The target is carboxymuconolactone decarboxylase from Nocardia.

Target sequence: MEARFKLFGNTVTTSFVKRLTMASKVVDESTLPEATYELVKIRASQINGCGYCTDMHTKDAAHAGESTVRINLVAAWREATVFTEPERAALALTEEATRLADGGHVSESTWEQIRKHYDDDQIGALLAAIAMINAWNRLNAIARTPAGDYVPGQWA

Starting nanobody, numbered sequentially along the chain: QVQLQESGGGLVQAGGSLRLSCAASGNTSRIKIMGWYRQAPGKERELVAGIISDGRANYADSVKGRFTISRDNAKNTVYLQMNSLKPEDTAVYYCAVNLRYQFPYDEELLYWGQGTQVTVSS

Predicted structure:
Amino acid sequence: MEARFKLFGNTVTTSFVKRLTMASKVVDESTLPEATYELVKIRASQINGCGYCTDMHTKDAAHAGESTVRINLVAAWREATVFTEPERAALALTEEATRLADGGHVSESTWEQIRKHYDDDQIGALLAAIAMINAWNRLNAIARTPAGDYVPGQWA
Amino acid sequence: QVQLQESGGGLVQAGGSLRLSCAASGNTSRIKIMGWYRQAPGKERELVAGIISDGRANYADSVKGRFTISRDNAKNTVYLQMNSLKPEDTAVYYCAVNLRYQFPYDEELLYWGQGTQVTVSS
């Protein structure tokens, strides 16, 4: 299976994805817990049906030490006992903010839980994380980038 | 922020050996990959070797069998053992770290040391 469009084979998309990746450094350098950042990326990618992003972020989470149980239960986090209250708040925010077009807003109850568990800088990192993963999801879903071959730590 | 300090460069005769070290300090808990790049005069910077936190290493074809990368996770230090050195290995060697497992298709995503000169005389 090949992608229908090569994101790195076109000048516009290459320039765009480089800048998008550079923007994501703000989250890497933030105080948002790394495990929470990975959960956000996995959940948004599942909702948007991005195979490439789901492949990458589940494997990266596992390589960073995330348990199989937690990774496999992200999609069903509401019924799972393995996520902390801050993580549950981040997952709720991610779902509501990813499904905006489906008639949803970010609810006041979700926002209250976010304010309870995260400081302003962490909230900024969450907003950036959600926006950026949704952008990546759209790019790869539109391009039909194949999933399954990602290897953490590949280098040229 | 991550700070990197290289050491171990110098002048060596062809066929000789050198060992480079790079110590990382600061916010080191998120480091996924540590590695070495090199840049010869008039050439583009190139990846020499990289090593993941789990010990898996990868090498440029030009150095396979001669160079060995290793990592001390407790000291956040990466080493490059360079054996059977050739004049073509002359370059500034840079330590780099990646906070991500994903391919770093832009070198600005990496955190860089200042570099250490390696000169191999014939």
């Amino acid at each position: 299976m090949e992608a229908r469009f090569k994101l790195f084979g076109n000048t516009v998309t290459t320039s765009f994805v480089k800048r998008l990746t550079m923007a994501s450094k703000v989250v890497d350098e933030s105080t948002l817990p790394e495990a929470t950042y990975e959960l956000v990326k996995i959940r948004a990618s599942q909702i948007n049906g991005c195979g490439y992003c789901t492949d990458m972020h589940t494997k990266d989470a596992a390589h960073a030490g995330e348990s199989t149980v937690r990774i496999n239960l992200v999609a069903a986090w509401r019924e799972a006992t393995v996520f902390t209250e801050p993580e549950r708040a981040a997952l709720a925010l991610t779902e509501e903010a990813t499904r905006l077009a489906d008639g949803g807003h970010v609810s006041e109850s979700t926002w209250e839980q976010i304010r309870k568990h995260y400081d302003d800088d962490q909230i900024g990192a969450l907003l950036a994380a959600i926006a950026m993963i949704n952008a990546w999801n759209r790019l790869n879903a539109i391009a039909r980038t194949p999933a399954g071959d990602y290897v953490p730590g590949q280098w040229a | 922020q991550v700070q990197l300090q290289e050491s171990g460069g110098g002048l060596v005769q062809a066929g000789g050996s050198l060992r480079l070290s790079c110590a990382a300090s600061g916010n080191t808990s998120r480091i996924k990959i540590m590695g070495w790049y090199r840049q010869a005069p008039g050439k583009e910077r190139e990846l020499v070797a990289g090593i993941i936190s789990d010990g898996r290493a990868n090498y440029a074809d030009s150095v396979k069998g001669r160079f060995t990368i290793s990592r001390d996770n407790a000291k956040n230090t990466v080493y490059l053992q360079m054996n059977s050195l050739k004049p073509e290995d002359t370059a500034v060697y840079y330590c780099a770290v990646n906070l991500r497992y994903q391919f770093p298709y832009d070198e600005e995503l990496l955190y860089w040391g200042q570099g250490t000169q390696v000169t191999v005389s014939s």

All structures and effects described here are unverified predictions from a structural model.

The complex with the binder bearing R56M+Y105M is likely about as tight as the starting one. In CDR2, R56 hydrogen-bonds to the backbone of target P152, whereas methionine rests on target G153 and Q154. In CDR3, Y105 touches target F8 and K18 and hydrogen-bonds to V17 and T21, whereas methionine finds no lasting partner. The old contacts seem dispensable or compensated, and the starting design stays.

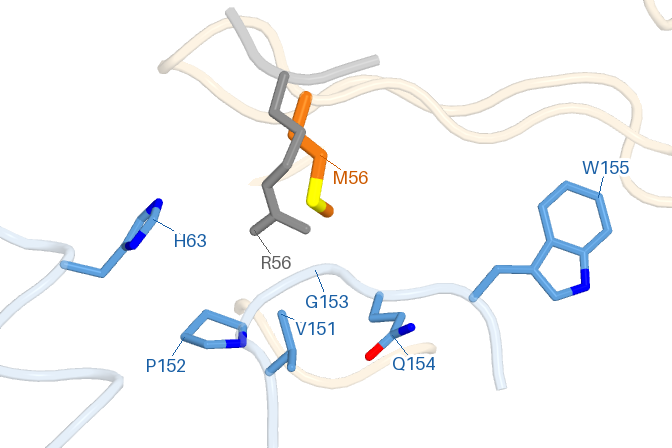
R56M beside target H63 and V151 to W155, with the old side chain gray, the new one orange and the target blue. These views use one predicted model apiece and draw its polar contacts as dashes; the text goes by what most predictions agree on, which may be fewer bonds.

After Q102R in CDR3, the predicted affinity is about the same. Glutamine lies against target M56 and Y150 and hydrogen-bonds to D60. Arginine keeps only the M56 contact, forming no salt bridge with D60, and is not retained.

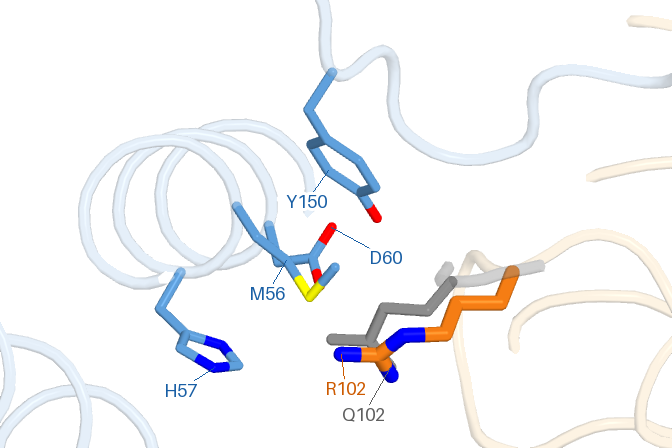
Q102R with target M56, H57, D60 and Y150.

I52H in CDR2 appears detrimental to predicted binding. Both side chains touch target G153, but the hydrogen bond to target H63 passes from binder D54 to R56. A polar ring may fit here less comfortably than an aliphatic group.

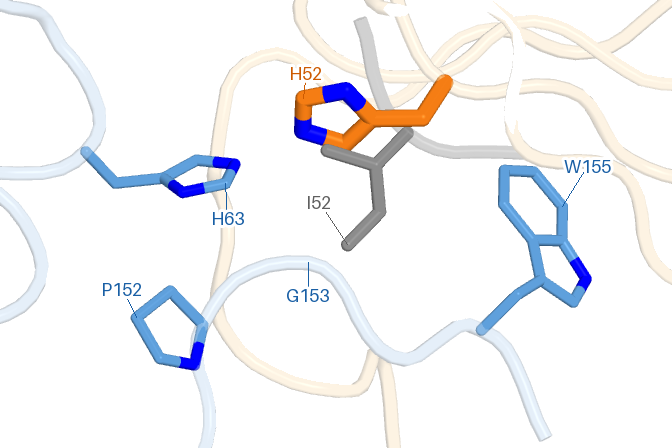
I52H with target H63, P152, G153 and W155.

The complex with Y101A in CDR3 is likely about as tight as before. Tyrosine covers target D60, H63, A64 and P152. Alanine keeps just P152 and the backbone-to-backbone hydrogen bond with target G153, while binder S53 gains a bond to H63 and D54 loses one. The ring appears expendable, but without a gain, Y101 stays.

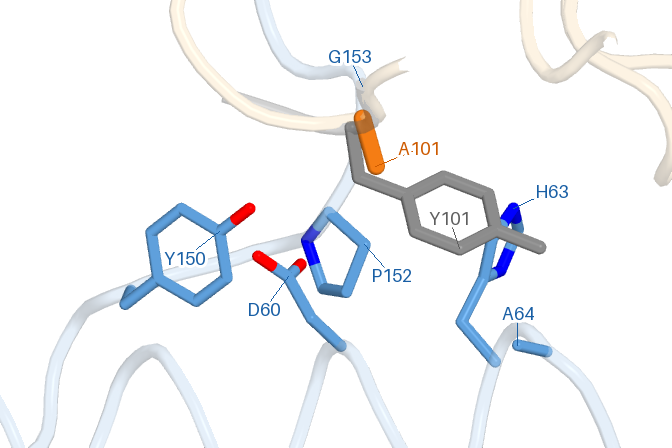
Y101A with target D60, H63, A64, P152 and G153.

After Y101H, the predicted affinity is much lower. Histidine keeps the bond to target G153 and touches D60 and H63, but loses A64, P152 and the bond to the H63 backbone. Since alanine is tolerated, lost bulk cannot be the whole explanation. A partly buried polar ring may be costly.

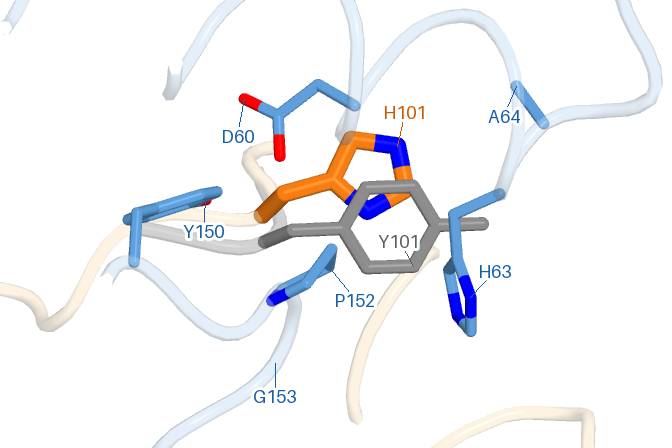
Y101H with target D60, H63, A64, P152 and G153.

K32V+I52N+Y101T appears strongly detrimental to predicted binding. The model cannot place this variant reliably, so its contacts are unknown. Valine cannot make the salt bridge from CDR1 residue K32 to target E34, and small polar residues replace those beside target G153 and P152. Any of these could contribute.

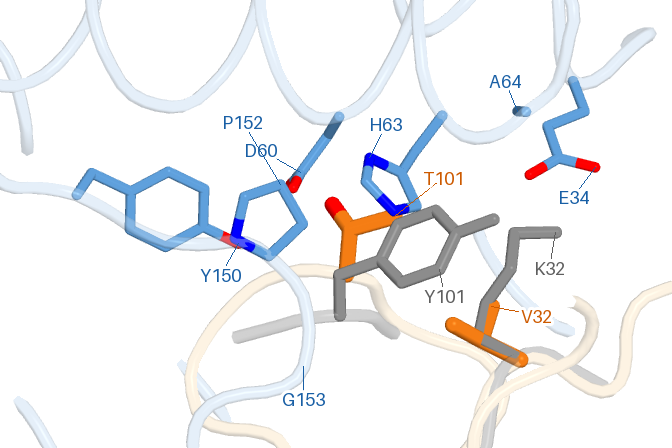
Y101T and K32V laid onto the earlier pose, with target E34, D60, H63 and P152.

The complex with R100Y+Q102N+Y105I, all in CDR3, is likely looser than the starting one. Y100 hydrogen-bonds to target S24 and D28 but lacks arginine's salt bridge to D28. The shorter N102 only grazes target M56 and Y150 and loses D60, while I105 makes no stable contact. These losses cannot be weighed separately.

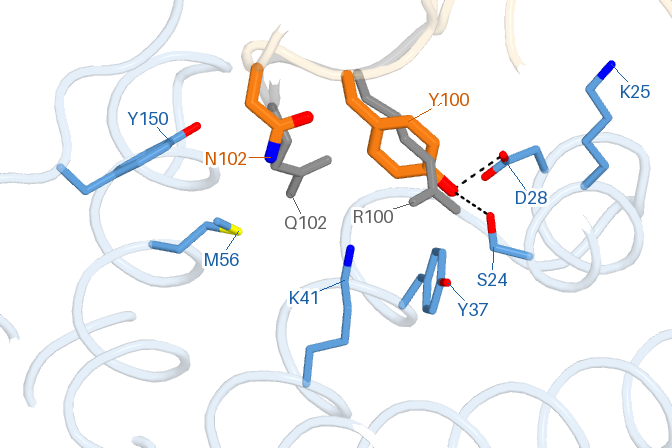
R100Y and Q102N with target S24, D28, M56 and Y150.

After R56P+Y101H+F103W, the predicted affinity is lower. Proline cannot donate the hydrogen bond that R56 gives target P152. H101 touches target D60, H63 and P152, and W103 in CDR3 rests on target W155, as phenylalanine does. Histidine is a plausible culprit, given its effect alone.

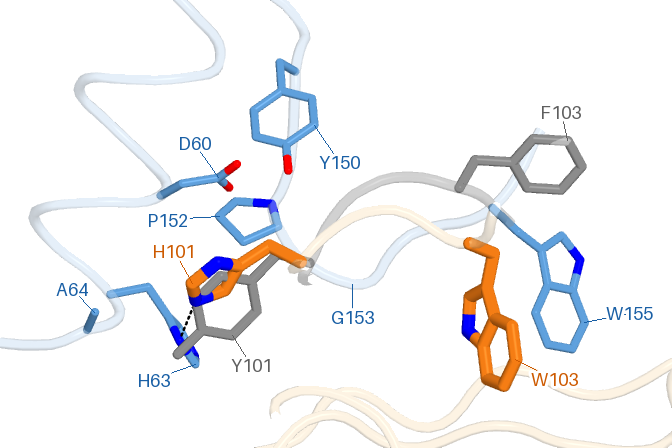
Y101H and F103W with target D60, H63, P152 and W155.

E108I in CDR3 appears beneficial to predicted binding, and this variant becomes the best design so far. Glutamate packs only against target M22. Isoleucine also reaches K18 and T21 and keeps the backbone hydrogen bond to K25. Methionine, threonine's methyl group and lysine's carbon chain offer a greasy helical surface that probably suits a hydrocarbon better than a charge. Nearby, binder F103 takes over target F8 from Y105.

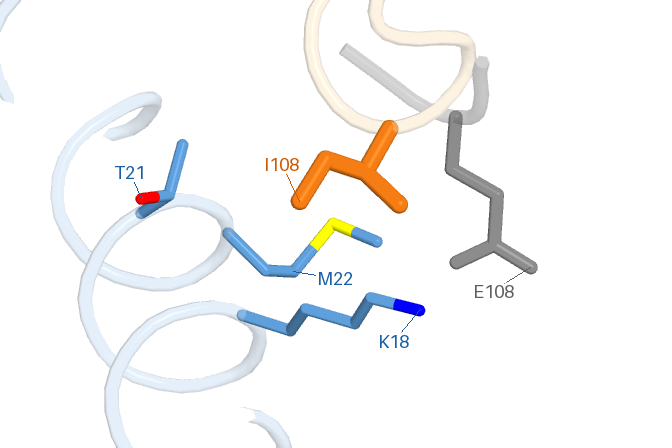
E108I with target K18, T21 and M22.

The complex with Q102R added to this design is likely looser. Glutamine now touches target M56 and Y150 without bonding to D60, and arginine again keeps only M56. The same replacement was neutral earlier, so its effect seems to depend on its surroundings.

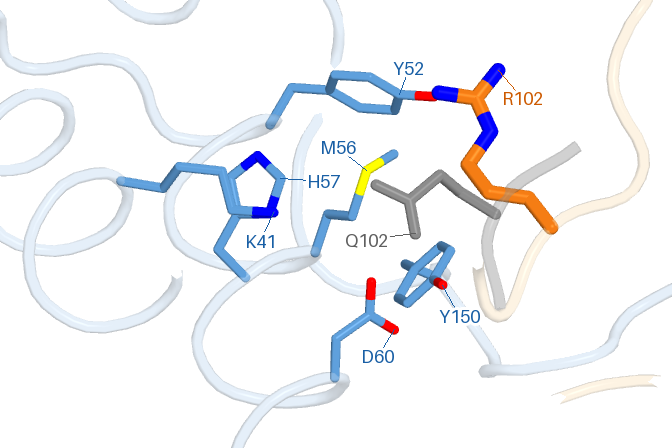
Q102R with target M56, H57, D60 and Y150.

After R30Q+R56Y+Y105D, the predicted affinity is much lower, and no trustworthy pose emerges. In the best design so far, R30 in CDR1 hydrogen-bonds to the backbone of target V27, D28 and L32, R56 bonds to target P152, and Y105 now rests on target W155. Other variants change 56 and 105 without losing the pose, which casts suspicion on R30Q without isolating it.

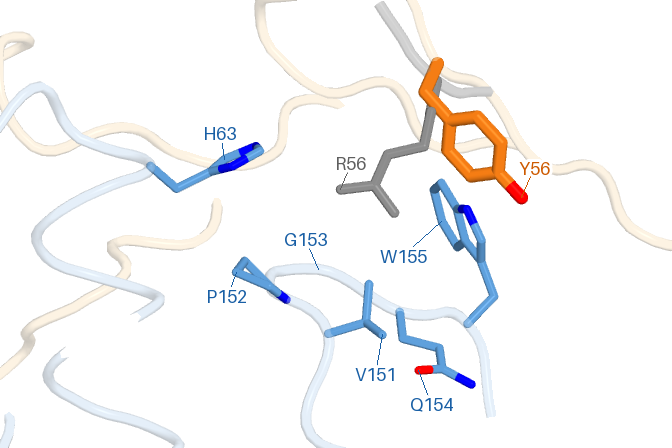
R56Y laid onto the earlier pose, with target H63 and V151 to W155.

R56I+I108W appears detrimental to predicted binding. I56 loses the bond to target P152 and gains no firm contact. W108 still covers target K18, T21 and M22, but the backbone bond to K25 disappears. The bulky ring may displace the loop, though either replacement could be responsible.

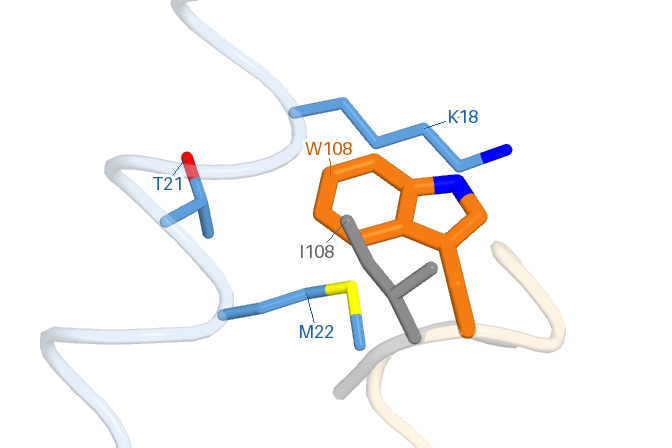
I108W with target K18, T21 and M22.

The complex with R100Q is likely about as tight as with the best design so far, which stays. Glutamine gives up the salt bridge to target D28 but hydrogen-bonds to both S24 and D28. A neutral amide seems able to stand in for the charge.

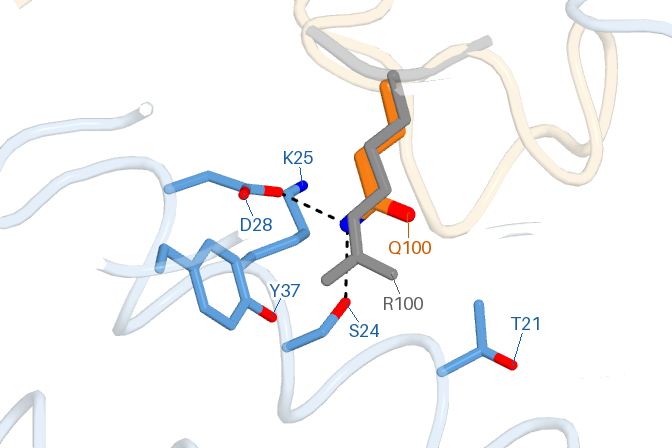
R100Q with target T21, S24, K25, D28 and Y37.

After Y101D+Y111F, the predicted affinity is much lower, and the binder's placement is too uncertain to read contacts. Aspartate would put a negative charge near target D60, inviting repulsion. Phenylalanine lacks the hydroxyl with which Y111, in CDR3, can bond to target E29. Either may matter.

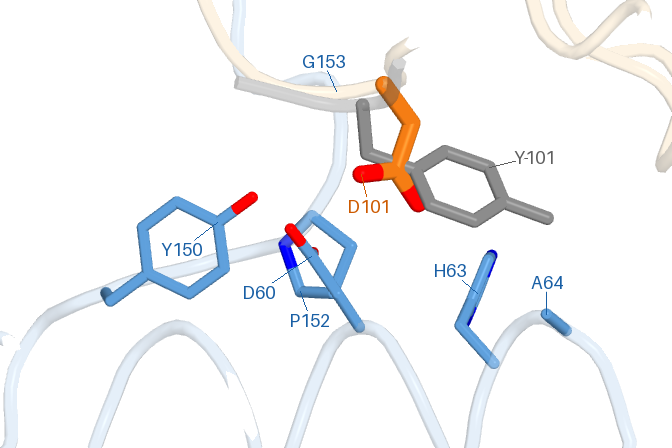
Y101D laid onto the earlier pose, with target D60, H63, A64 and P152.

I52V+R100Q+Q102R appears beneficial to predicted binding and gives a new best design so far. V52 keeps isoleucine's contact with target G153, and Q100 again bonds to target S24 and D28. This time R102 touches both target M56 and Y150, as glutamine does. Neither R100Q nor Q102R helps alone, and I52V is untested alone, so the credit goes to the combination. Moving a positive charge from 100 to 102 may help, but the contacts do not settle it.

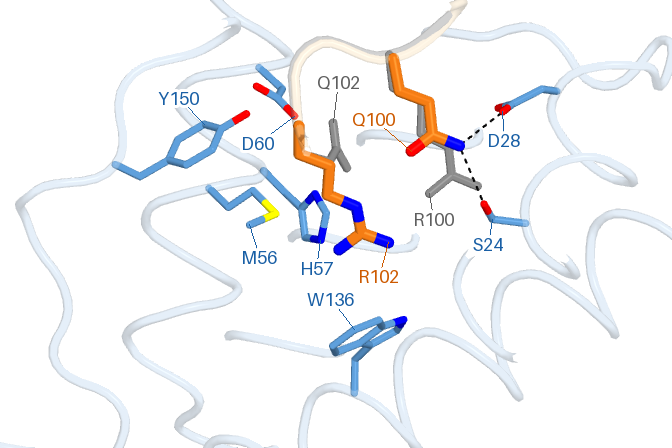
Q102R and R100Q with target S24, D28, M56, D60 and Y150.

The complex with L99R+F103Y, both in CDR3, is likely tighter still, and both are kept. Leucine hardly reaches target D28, whereas arginine lies against it, perhaps attracted by its charge, though no salt bridge is seen. F103 touches target F8, T21 and W136, while tyrosine keeps only T21. The contacts leave the gain largely unexplained.

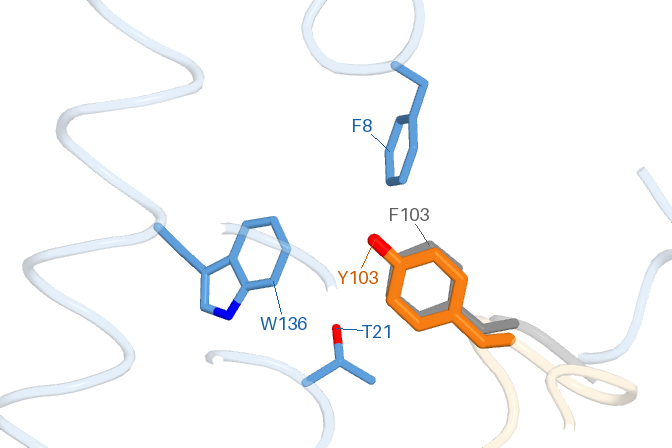
F103Y with target F8, T21 and W136.

The best design overall carries I52V+L99R+R100Q+Q102R+F103Y+E108I. It has a confidently modelled interface and is predicted to bind far better than the starting design.

Final sequence: QVQLQESGGGLVQAGGSLRLSCAASGNTSRIKIMGWYRQAPGKERELVAGIVSDGRANYADSVKGRFTISRDNAKNTVYLQMNSLKPEDTAVYYCAVNRQYRYPYDEILLYWGQGTQVTVSS

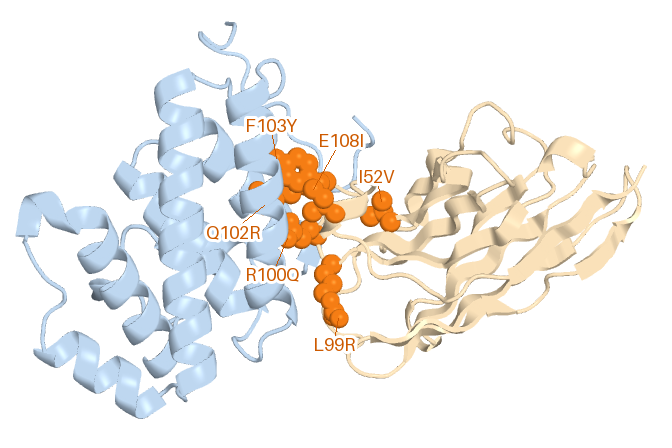
The final complex, with the target pale blue, the binder pale orange and the replaced side chains as orange spheres.

The predictions favor a binder whose CDR3 spans the target's K18 to E29 stretch and its Y150 to W155 loop. The clearest preference is at binder position 108, for a moderately sized hydrophobic side chain against target K18 and M22, with the backbone bond to K25 intact. Around target S24 and D28, they favor a hydrogen-bonding residue at 100, with glutamine sufficient. R99, R102 and Y103 are supported only in combination.

Beside target P152 and G153, the predictions favor a small or medium aliphatic residue at 52, and tyrosine or alanine at 101 with its backbone bond to G153. Binder R30, K32 and Y111 supply hydrogen bonds and a salt bridge along target E29 to E34. They seem worth keeping, since every variant altering one loses a reliable pose, though always alongside other replacements. The predictions argue against histidine at 52 or 101 and, less certainly, against threonine or aspartate at 101 and tryptophan at 108.